# An antibody Fv at the helices and strands of a NifU-like protein

The target, a NifU-like protein from Bacillota: MENIDIIQQIKDTLDKIRPFIVRDGGDIEFSRFDEKSGIVYIKFLGACVGCGMIDDTLSLGISTILQEEVPGVTKVEIDPDSIPPAINDFNFEDLN

The starting Fv: VH: QVQLQQSGPELVRPGASVKISCKASGYTRRFRIMNWVKQRPGQGLEWIGWILERFDIIKYNEKFKGKATLTVDKSSSTAFMQLSSLTSEDSAVYFCATHGDEGLDYWGQGTTVTVSS VL: DIVMTQAAFSNPVTLGTSASISCRSSKSIESSFGIILLYWYLQRPGQSPQLLIYRVSNRASGVPDRFSGSGSGTDFALRISRVEAEDVGVYYCGQVSPNSTTFGTGTKLELK

The two are predicted to dock like this:
């Protein structure tokens, strides 16, 4: 067993990442971990207009940090049940 | 917006080392991920590696392990790439590039390295 | 790892007509956060690469609407309607993942 509590390692790593996200008016938290696939699911929190969609730099950074810091994590995804509703002028694909 | 200013051209001897700088100015909202890209004359773009600031995470293209070393001086917002044991195959233009909101939006002007005896 | 393959030359095109440039990956490009990080760049002679298309099909700021991207899985394409003289150059696809960035081999757009 690589680690007794891989979920705690994920949460600790997310705490290291959170300052870079809170500074921009959002927040992020752990949702679940699929042990079979190694996929971490996360939730985005916050009320800013741009916080409903993660940009390429942030998505790459979060994915890289979790995979590097937590053995057993292979991929990071947004929890599909936590995806914010499309705002009238935005959707996940169009947000810049 | 982000602007990247690279150091000037280098003329160096085989076997020597060279260190290229890339100074970033302007606002970045997220992590800074600085990429380095090689382009030999008449050839395509070849990714060397990238460095993620503040987490000391560095990824290299396997081809460039042992050839390139990526570092950052956080106080000056300057990234560096050192190339060691230079040969004629290292003669190329080297770009730094960083992510903006739309991907690798910001590219330096390129630094020409010429390796000659 | 992933290899991105392009033909070295497009078929030569007449000004005002359409061009299509293909990019094939050696394996399916995994999405990151439900996003496929697949990009298109134009490099004009003597210049740095310029981002044209991000996330498969989105035009970067300031890019004319005659440029469009499409694709999924292993097959991706850039389409240029109404080709203009300033569109001449080399087009690269690129993919980004947490472990690496890979550029395609480049496709030179030529005018008749």
């Amino acid at each position: 067993m690589e680690n007794i509590d891989i979920i705690q390692q994920i949460k600790d790593t997310l705490d290291k990442i959170r300052p870079f996200i809170v500074r921009d008016g959002g927040d992020i938290e752990f949702s679940r971990f699929d042990e079979k696939s190694g996929i971490v699911y996360i939730k985005f929190l916050g009320a800013c207009v741009g916080c409903g969609m993660i940009d390429d730099t942030l998505s790459l950074g979060i994915s890289t940090i979790l995979q590097e810091e937590v053995p057993g994590v292979t991929k990071v995804e947004i929890d599909p049940d936590s995806i914010p509703p499309a705002i009238n002028d935005f959707n996940f694909e169009d947000l810049n | 917006q982000v602007q990247l200013q690279q150091s000037g051209p280098e003329l160096v001897r085989p076997g020597a080392s060279v260190k290229i700088s890339c100074k970033a100015s302007g606002y970045t909202r997220r992590f800074r991920i600085m990429n380095w890209v090689k382009q030999r004359p008449g050839q395509g773009l070849e990714w060397i590696g990238w460095i993620l600031e503040r987490f000391d995470i560095i990824k290299y293209n396997e081809k460039f392990k042992g050839k390139a070393t990526l570092t950052v001086d956080k106080s000056s917002s300057t990234a560096f790439m050192q190339l060691s044991s230079l040969t004629s195959e290292d003669s190329a233009v080297y770009f730094c590039a960083t992510h903006g909101d739309e991907g690798l939006d910001y590219w330096g002007q390129g630094t020409t390295v010429t390796v000659s005896s | 790892d992933i290899v991105m393959t392009q033909a070295a030359f497009s078929n030569p095109v007449t000004l005002g007509t359409s061009a299509s440039i293909s990019c094939r990956s050696s394996k399916s490009i995994e999405s990151s956060f439900g996003i496929i990080l697949l990009y298109w760049y134009l490099q004009r002679p003597g210049q740095s690469p310029q981002l044209l298309i991000y996330r498969v099909s989105n035009r970067a700021s300031g890019v004319p609407d005659r440029f469009s991207g499409s694709g999924s899985g292993t097959d991706f394409a850039l389409r240029i309607s109404r080709v203009e003289a300033e569109d001449v150059g080399v087009y690269y696809c690129g993919q980004v993942s947490p472990n690496s960035t890979t550029f395609g081999t480049g496709t030179k757009l030529e005018l008749k």

The site centres on a helical stretch from D56 to E68, which offers hydrophobic L58, L60, I62 and I65 between acidic ends. On one side lies a helix bearing K16, F20, R23 and D24. On the other, strand residues I42, F44 and K75 to I78 help form a pocket.

Binder residues are marked VH or VL, and unmarked residues are the target's. Numbering is sequential along each chain. All structures and binding changes here are computed predictions, not observations. Each variant is built on and compared with the working design, initially the starting Fv.

## The VL loops, central helix and strand edge

With VH G103→S and VL L37→S, predicted binding is greatly reduced. VL L37 rests against D56, which VH G103 only grazes. The variant has no reliable modelled pose, so lost leucine packing and crowding at the glycine are both possible causes. Neither edit is kept.

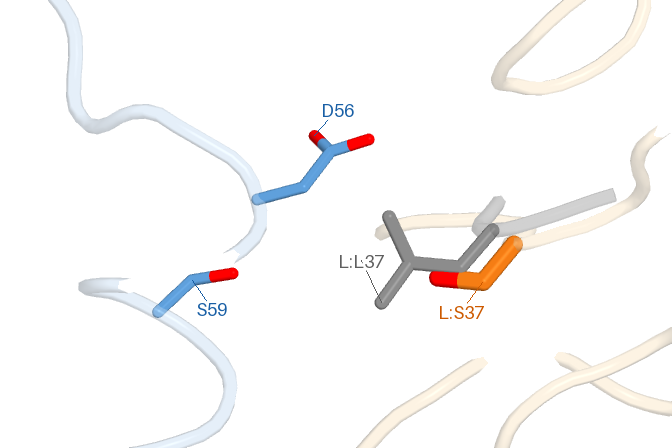
VL L37→S is overlaid on the earlier pose near D56 and S59, with the old side chain gray, the new one orange and target residues blue. Here and below, any dashes link polar atoms that lie close in one sampled model; the text follows the consensus of the predictions, so the two can differ.

The complex bearing VL F33→T and VL P98→W is predicted to be far looser than that of the working design. VL F33 fills the pocket lined by I42, F44, I54, I62 and V76 to I78, while VL P98 lies on L60, T64 and Q67. No dependable pose emerges. Threonine may underfill the pocket, or tryptophan may overcrowd the helix, and both are dropped.

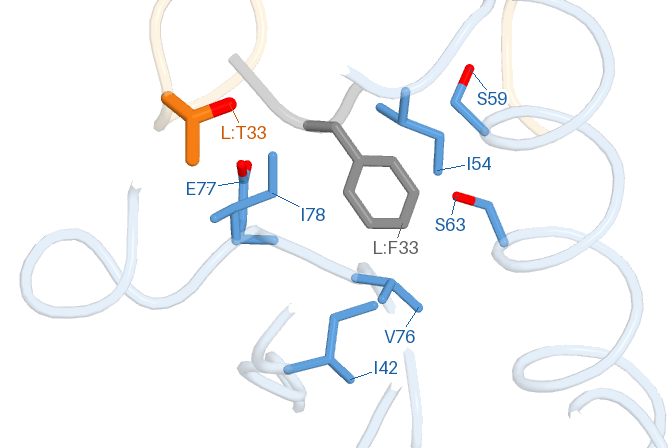
VL F33→T is overlaid on the earlier pose among I42, I54, S59 and V76 to I78.

Together, VL L37→F and VL V96→I sharply weaken predicted binding. The original residues lie against D56 and L60 respectively. Both replacements add bulk beside the central helix, which may be more than it accommodates, but the model cannot place the variant with confidence. The working design stands.

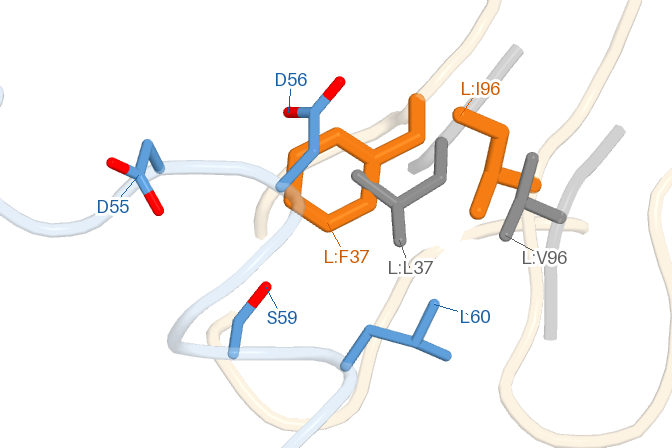
VL L37→F and VL V96→I are shown near D55, D56, S59 and L60.

Against the working design, the variant with VL E30→L and VL G34→S wins on predicted affinity. VL position 30 only brushes K75 with either residue. VL S34 keeps the glycine's backbone hydrogen bond to E77 and adds one from its hydroxyl. VL S32 gains packing on V76, while VH H99 and VH G100 lose their hold on T57. A closer fit along the strand may explain the gain, though neither edit is tested alone. Both are carried forward.

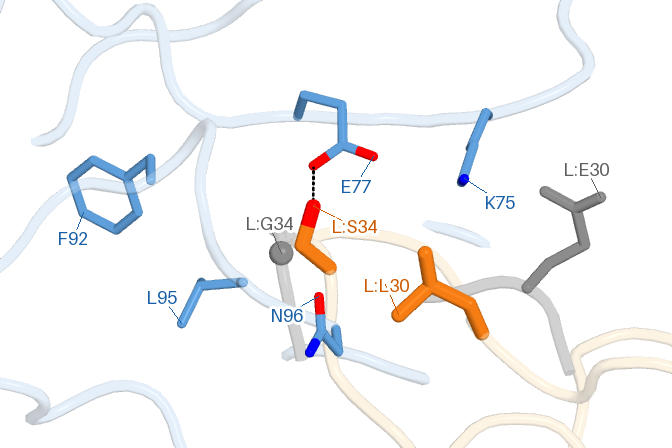
VL G34→S and VL E30→L are shown with target residues including K75 and E77.

With VL Y39→N and VL S97→M included, the binder is expected to track the working design closely. The shorter asparagine gives up the tyrosine's packing and hydrogen bond at D56, and methionine, like serine, scarcely reaches L60. VL R55 gains a hydrogen bond to the I54 backbone, while VL P98 leaves L60. The tyrosine's contacts thus appear dispensable or compensated here. The edits are not adopted.

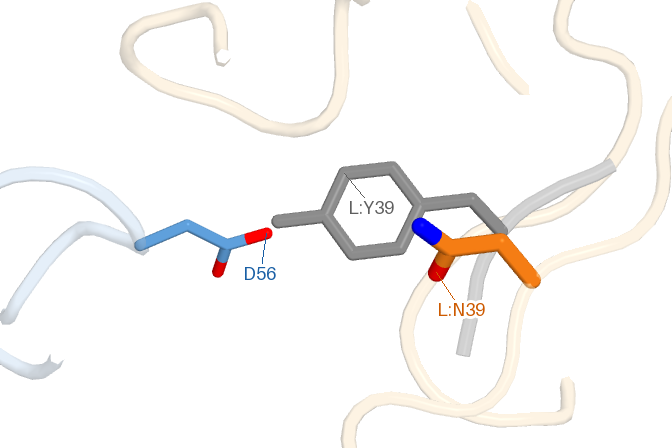
VL Y39→N is shown beside D56.

## Aromatic contacts on both chains

Should VH F55→A and VL Y39→L be made, recognition is predicted to deteriorate severely. VH F55 covers K16, F20 and I65, spanning the two helices, and VL Y39 contacts D56. The variant finds no convincing pose. Since the tyrosine was replaced without evident cost in the previous variant, suspicion falls on the lost VH ring, although leucine need not behave like asparagine. Both edits are discarded.

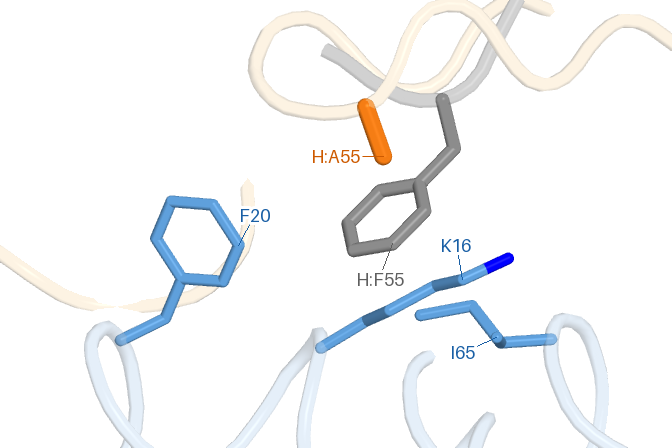
VH F55→A is shown with K16, F20 and I65.

After VL F33→L and VL I35→P, modelled binding is much reduced. Neither new residue holds a steady contact, although VL I35 had only skimmed S59. The pocket packing of VL F33 disappears along with its backbone hydrogen bonds to V76 and E77, and VH R30 loses its salt bridge to D24. Proline restricts the backbone and lacks an amide hydrogen, so it may distort the loop that presents the pocket residue. Neither edit survives.

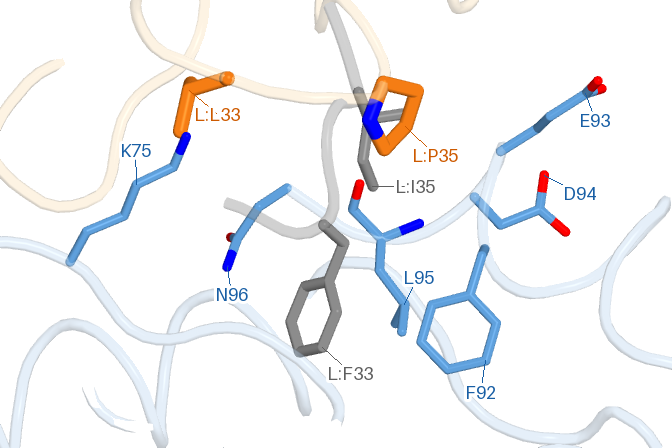
VL F33→L and VL I35→P are shown near K75 and F92 to N96, with the old binder laid onto the new pose.

The complex formed with VH F31→G and VL L37→F is likely looser, by prediction, than the working one. VH F31 nests among F20, L58, G61, I62 and I65, whereas glycine merely grazes T57. Neighbouring contacts rearrange, with VH L52 moving from I65 to T57. Phenylalanine at VL 37 retains the leucine's contacts with D56 and L60, so the vacated hydrophobic patch is the more plausible cause. The working design is unchanged.

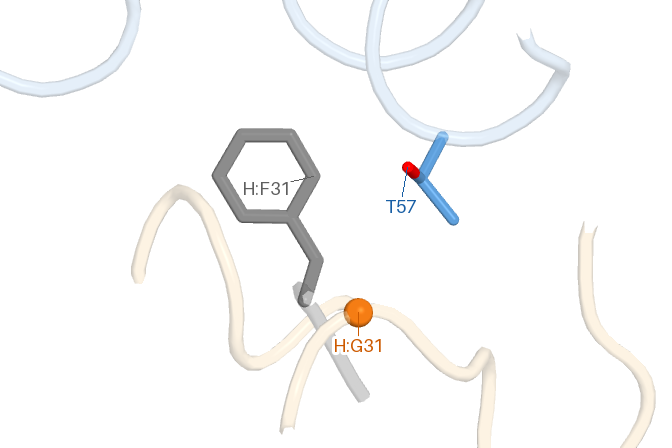
VH F31→G is shown near T57, with the old binder laid onto the new pose.

## The charged rim

The pairing of VH K59→R with VH D101→L weakens predicted binding. Arginine preserves the lysine's salt bridge to E68, and leucine packs on D55 where aspartate had no lasting contact. VH R29 gains a salt bridge to D55, while VH F31 loses G61. Laying a hydrocarbon against a carboxylate may cost hydration, but the contacts give no clear explanation. The pair is set aside.

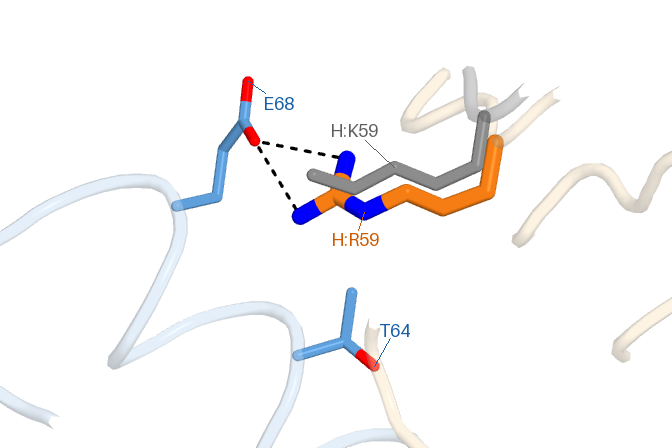
VH K59→R is shown with T64 and E68.

Compared with the working design, the VH D101→E and VL S31→G variant comes out ahead on computed affinity. Neither acid at VH 101 makes a steady contact, and VL position 31 stays at the fringe of K75 and E77. VL S34 even loses its side-chain hydrogen bond to E77. The contacts do not account for the gain, though glycine might let the loop settle more easily. Both edits join the working design.

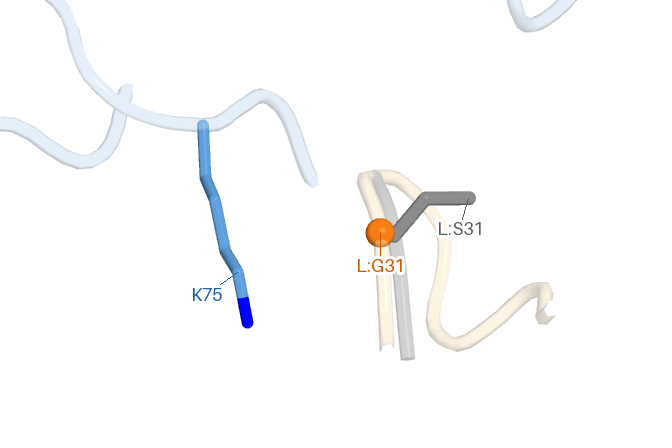
VL S31→G is shown near K75.

As long as it carries VH I57→R and VL L30→D, the binder is expected to underperform the working design. VH I57 lies on I65 and E68. Arginine leaves I65 and forms salt bridges with E68 and E69, but also approaches the positive K16. VL position 30 remains marginal to K75, and VL Y39 loses packing on D56. The new ion pairs may not repay the lost hydrophobic contact and added repulsion. Neither edit is retained.

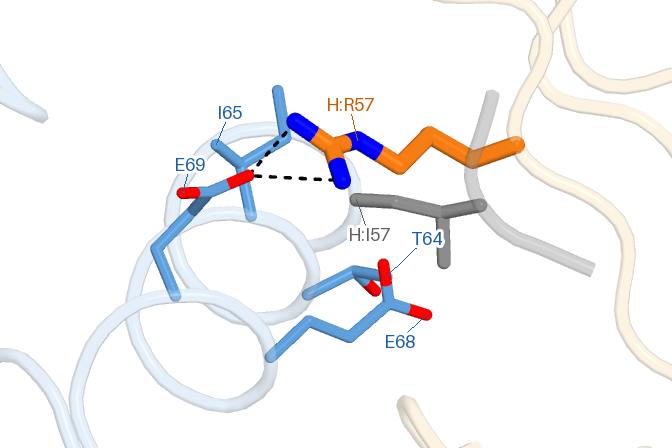
VH I57→R is shown with T64, I65, E68 and E69.

## The pocket between helix and strands

If VL L30→Q and VL F33→N are introduced, predicted recognition deteriorates greatly. VL L30 hardly meets K75, whereas VL F33 both occupies the pocket and hydrogen-bonds to the strand through its backbone. No trustworthy pose is obtained. As with the earlier threonine, a small polar side chain probably suits this hydrophobic cavity poorly. Both edits are left behind.

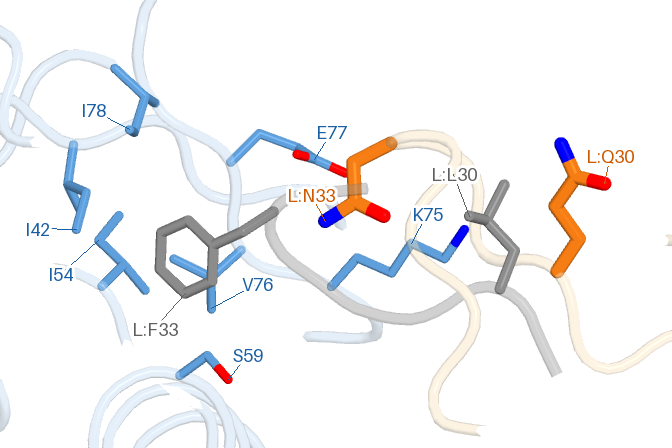
VL F33→N and VL L30→Q are overlaid on the earlier pose near I42, I54, S59 and K75 to I78.

Binding after VL F33→L and VL Y39→F is predicted to be reduced. This time leucine stays in the pocket and keeps the backbone pairing with V76, but it loses I54, I62 and the hydrogen bond to E77. VL F39 still packs on D56, without a hydroxyl to bond to it. Leucine appears to be an incomplete substitute for the ring, and its staying in place supports the idea that proline caused the earlier displacement. The working design is kept.

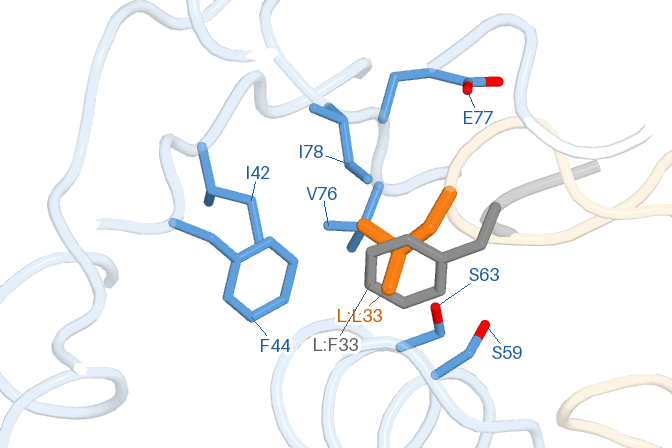
VL F33→L is shown among I42, F44, S59, S63 and V76 to I78.

With VH E102→M and VL F33→W, the modelled complex is far looser than the working one. VH position 102 stays peripheral, shifting from D55 toward D56. Tryptophan touches F44, S59, E77 and I78, but gives up I42, I54, I62 and the backbone pairing with V76. The VH R30 salt bridge to D24 also breaks. The indole seems too large to seat as phenylalanine does, and neither edit goes forward.

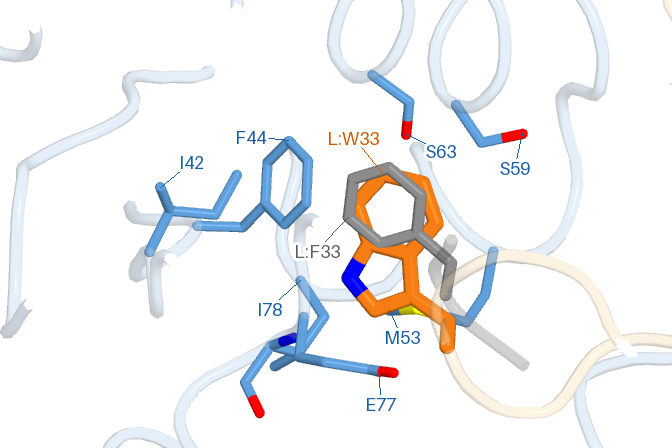
VL F33→W is shown with I42, F44, M53, S59, S63, E77 and I78.

## CDR-H1, CDR-L1 and CDR-H3

In combination, VH R29→Y and VH F31→S weaken computed binding. Tyrosine does not maintain the arginine's packing on R23. Serine abandons F20, L58, G61 and I65 and only brushes T57, while VH I33 slips off L60 and VH L52 off I65. The resemblance to the glycine variant suggests that VH position 31 needs a large hydrophobic side chain. Both edits are dropped.

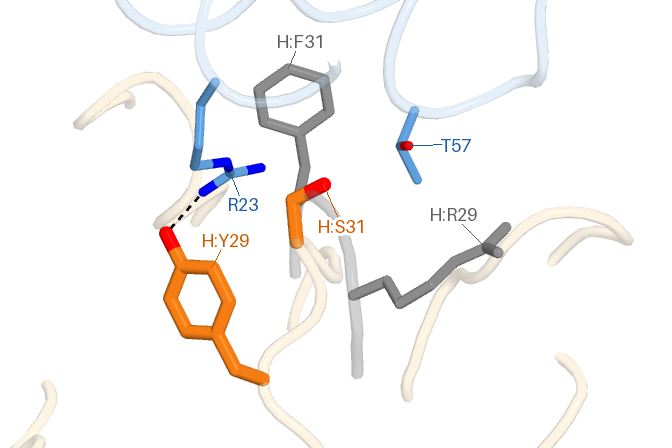
VH F31→S and VH R29→Y are shown near R23 and T57, with the old binder laid onto the new pose.

Against the working design, the VH E101→D and VL S34→I variant loses heavily on predicted affinity. The restored aspartate sits near the like-charged D55, where glutamate had no steady contact. Isoleucine loses the backbone hydrogen bond to E77, and VL S32 and VL F33 both lose their bonds to V76. Renewed contacts from VH H99 and VH G100 to T57 do not compensate. Since earlier working designs tolerate the aspartate, a bulky, branched residue disturbing the VL loop is the likelier cause. The variant is not taken up.

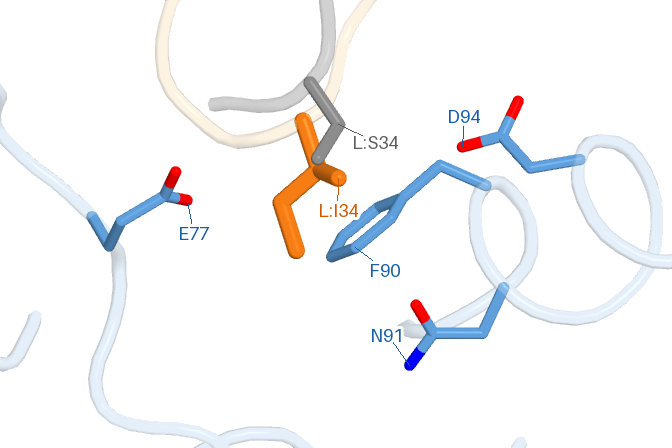
VL S34→I is shown with E77, F90, N91 and D94.

Bearing VH R29→S and VH I33→F, the binder is predicted to outbind the working design. Serine contacts T57 in place of the arginine's contact with R23, ending a close approach of positive charges. Phenylalanine extends the isoleucine's packing on L60 to G61 and T64, plausibly because glycine leaves room for a ring against the helix. VL I35 gains I54, although VH F55 loses K16 and VH E101 nears D55. Either edit could supply the benefit, and both are carried forward.

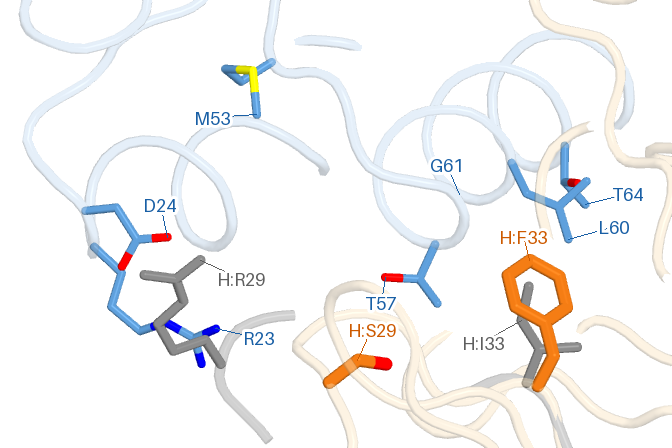
VH I33→F and VH R29→S are shown with target residues including R23, T57, L60, G61 and T64.

Should VH E102→Q and VL L30→A be made, recognition is expected to continue essentially unaltered. Glutamine grazes D56 where glutamate grazed D55, and alanine stays as marginal to K75 as leucine. Both positions appear to contribute little directly, and the working design remains.

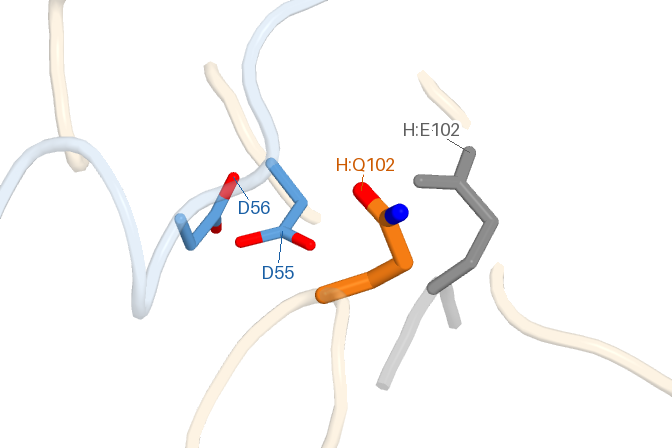
VH E102→Q is shown near D55 and D56.

## The interface as a whole

The best design carries VH R29→S, VH I33→F, VH D101→E, VL E30→L, VL S31→G and VL G34→S. It has a confidently modelled interface and is predicted to bind far better than the starting Fv.

Its sequence: VH: QVQLQQSGPELVRPGASVKISCKASGYTSRFRFMNWVKQRPGQGLEWIGWILERFDIIKYNEKFKGKATLTVDKSSSTAFMQLSSLTSEDSAVYFCATHGEEGLDYWGQGTTVTVSS VL: DIVMTQAAFSNPVTLGTSASISCRSSKSILGSFSIILLYWYLQRPGQSPQLLIYRVSNRASGVPDRFSGSGSGTDFALRISRVEAEDVGVYYCGQVSPNSTTFGTGTKLELK

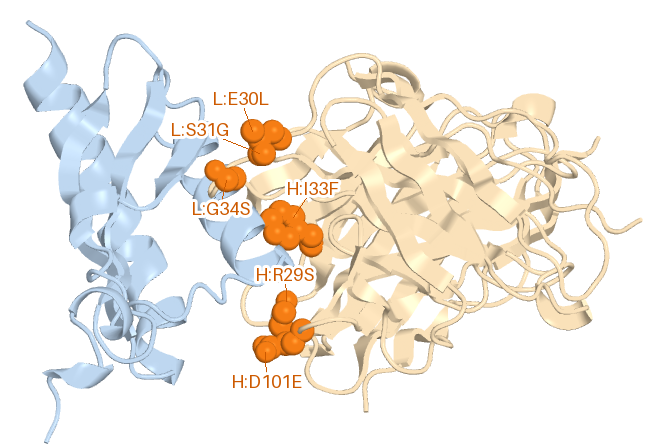
The whole final complex shows the target in pale blue and the binder in pale orange, with side chains that differ from the start as orange spheres.

Because the edits come in pairs, individual preferences are inferences. The predictions favor phenylalanine at VL 33, filling the pocket between the central helix and the strands. Smaller, polar and larger replacements all occur in poorer variants. They also favor small neighbours, such as glycine at VL 31 and serine at VL 34, in a loop that hydrogen-bonds to V76 and E77. Proline at VL 35 and isoleucine at VL 34 are best avoided.

On the helices, the predictions favor broad hydrophobic cover: VH F31 and VH F55 over F20 and I65, VH F33 over L60, G61 and T64, and VH I57 on I65. VL L37, VL V96 and VL P98 add compact packing along the central helix, where no variant with extra bulk at these positions helps. At the rim, the favored design retains salt bridges from VH R30 to D24, VH K59 to E68 and VL R55 to D56. The predictions give no support to trading hydrophobic cover for additional ion pairs, or to shrinking the rings that lie across the helices.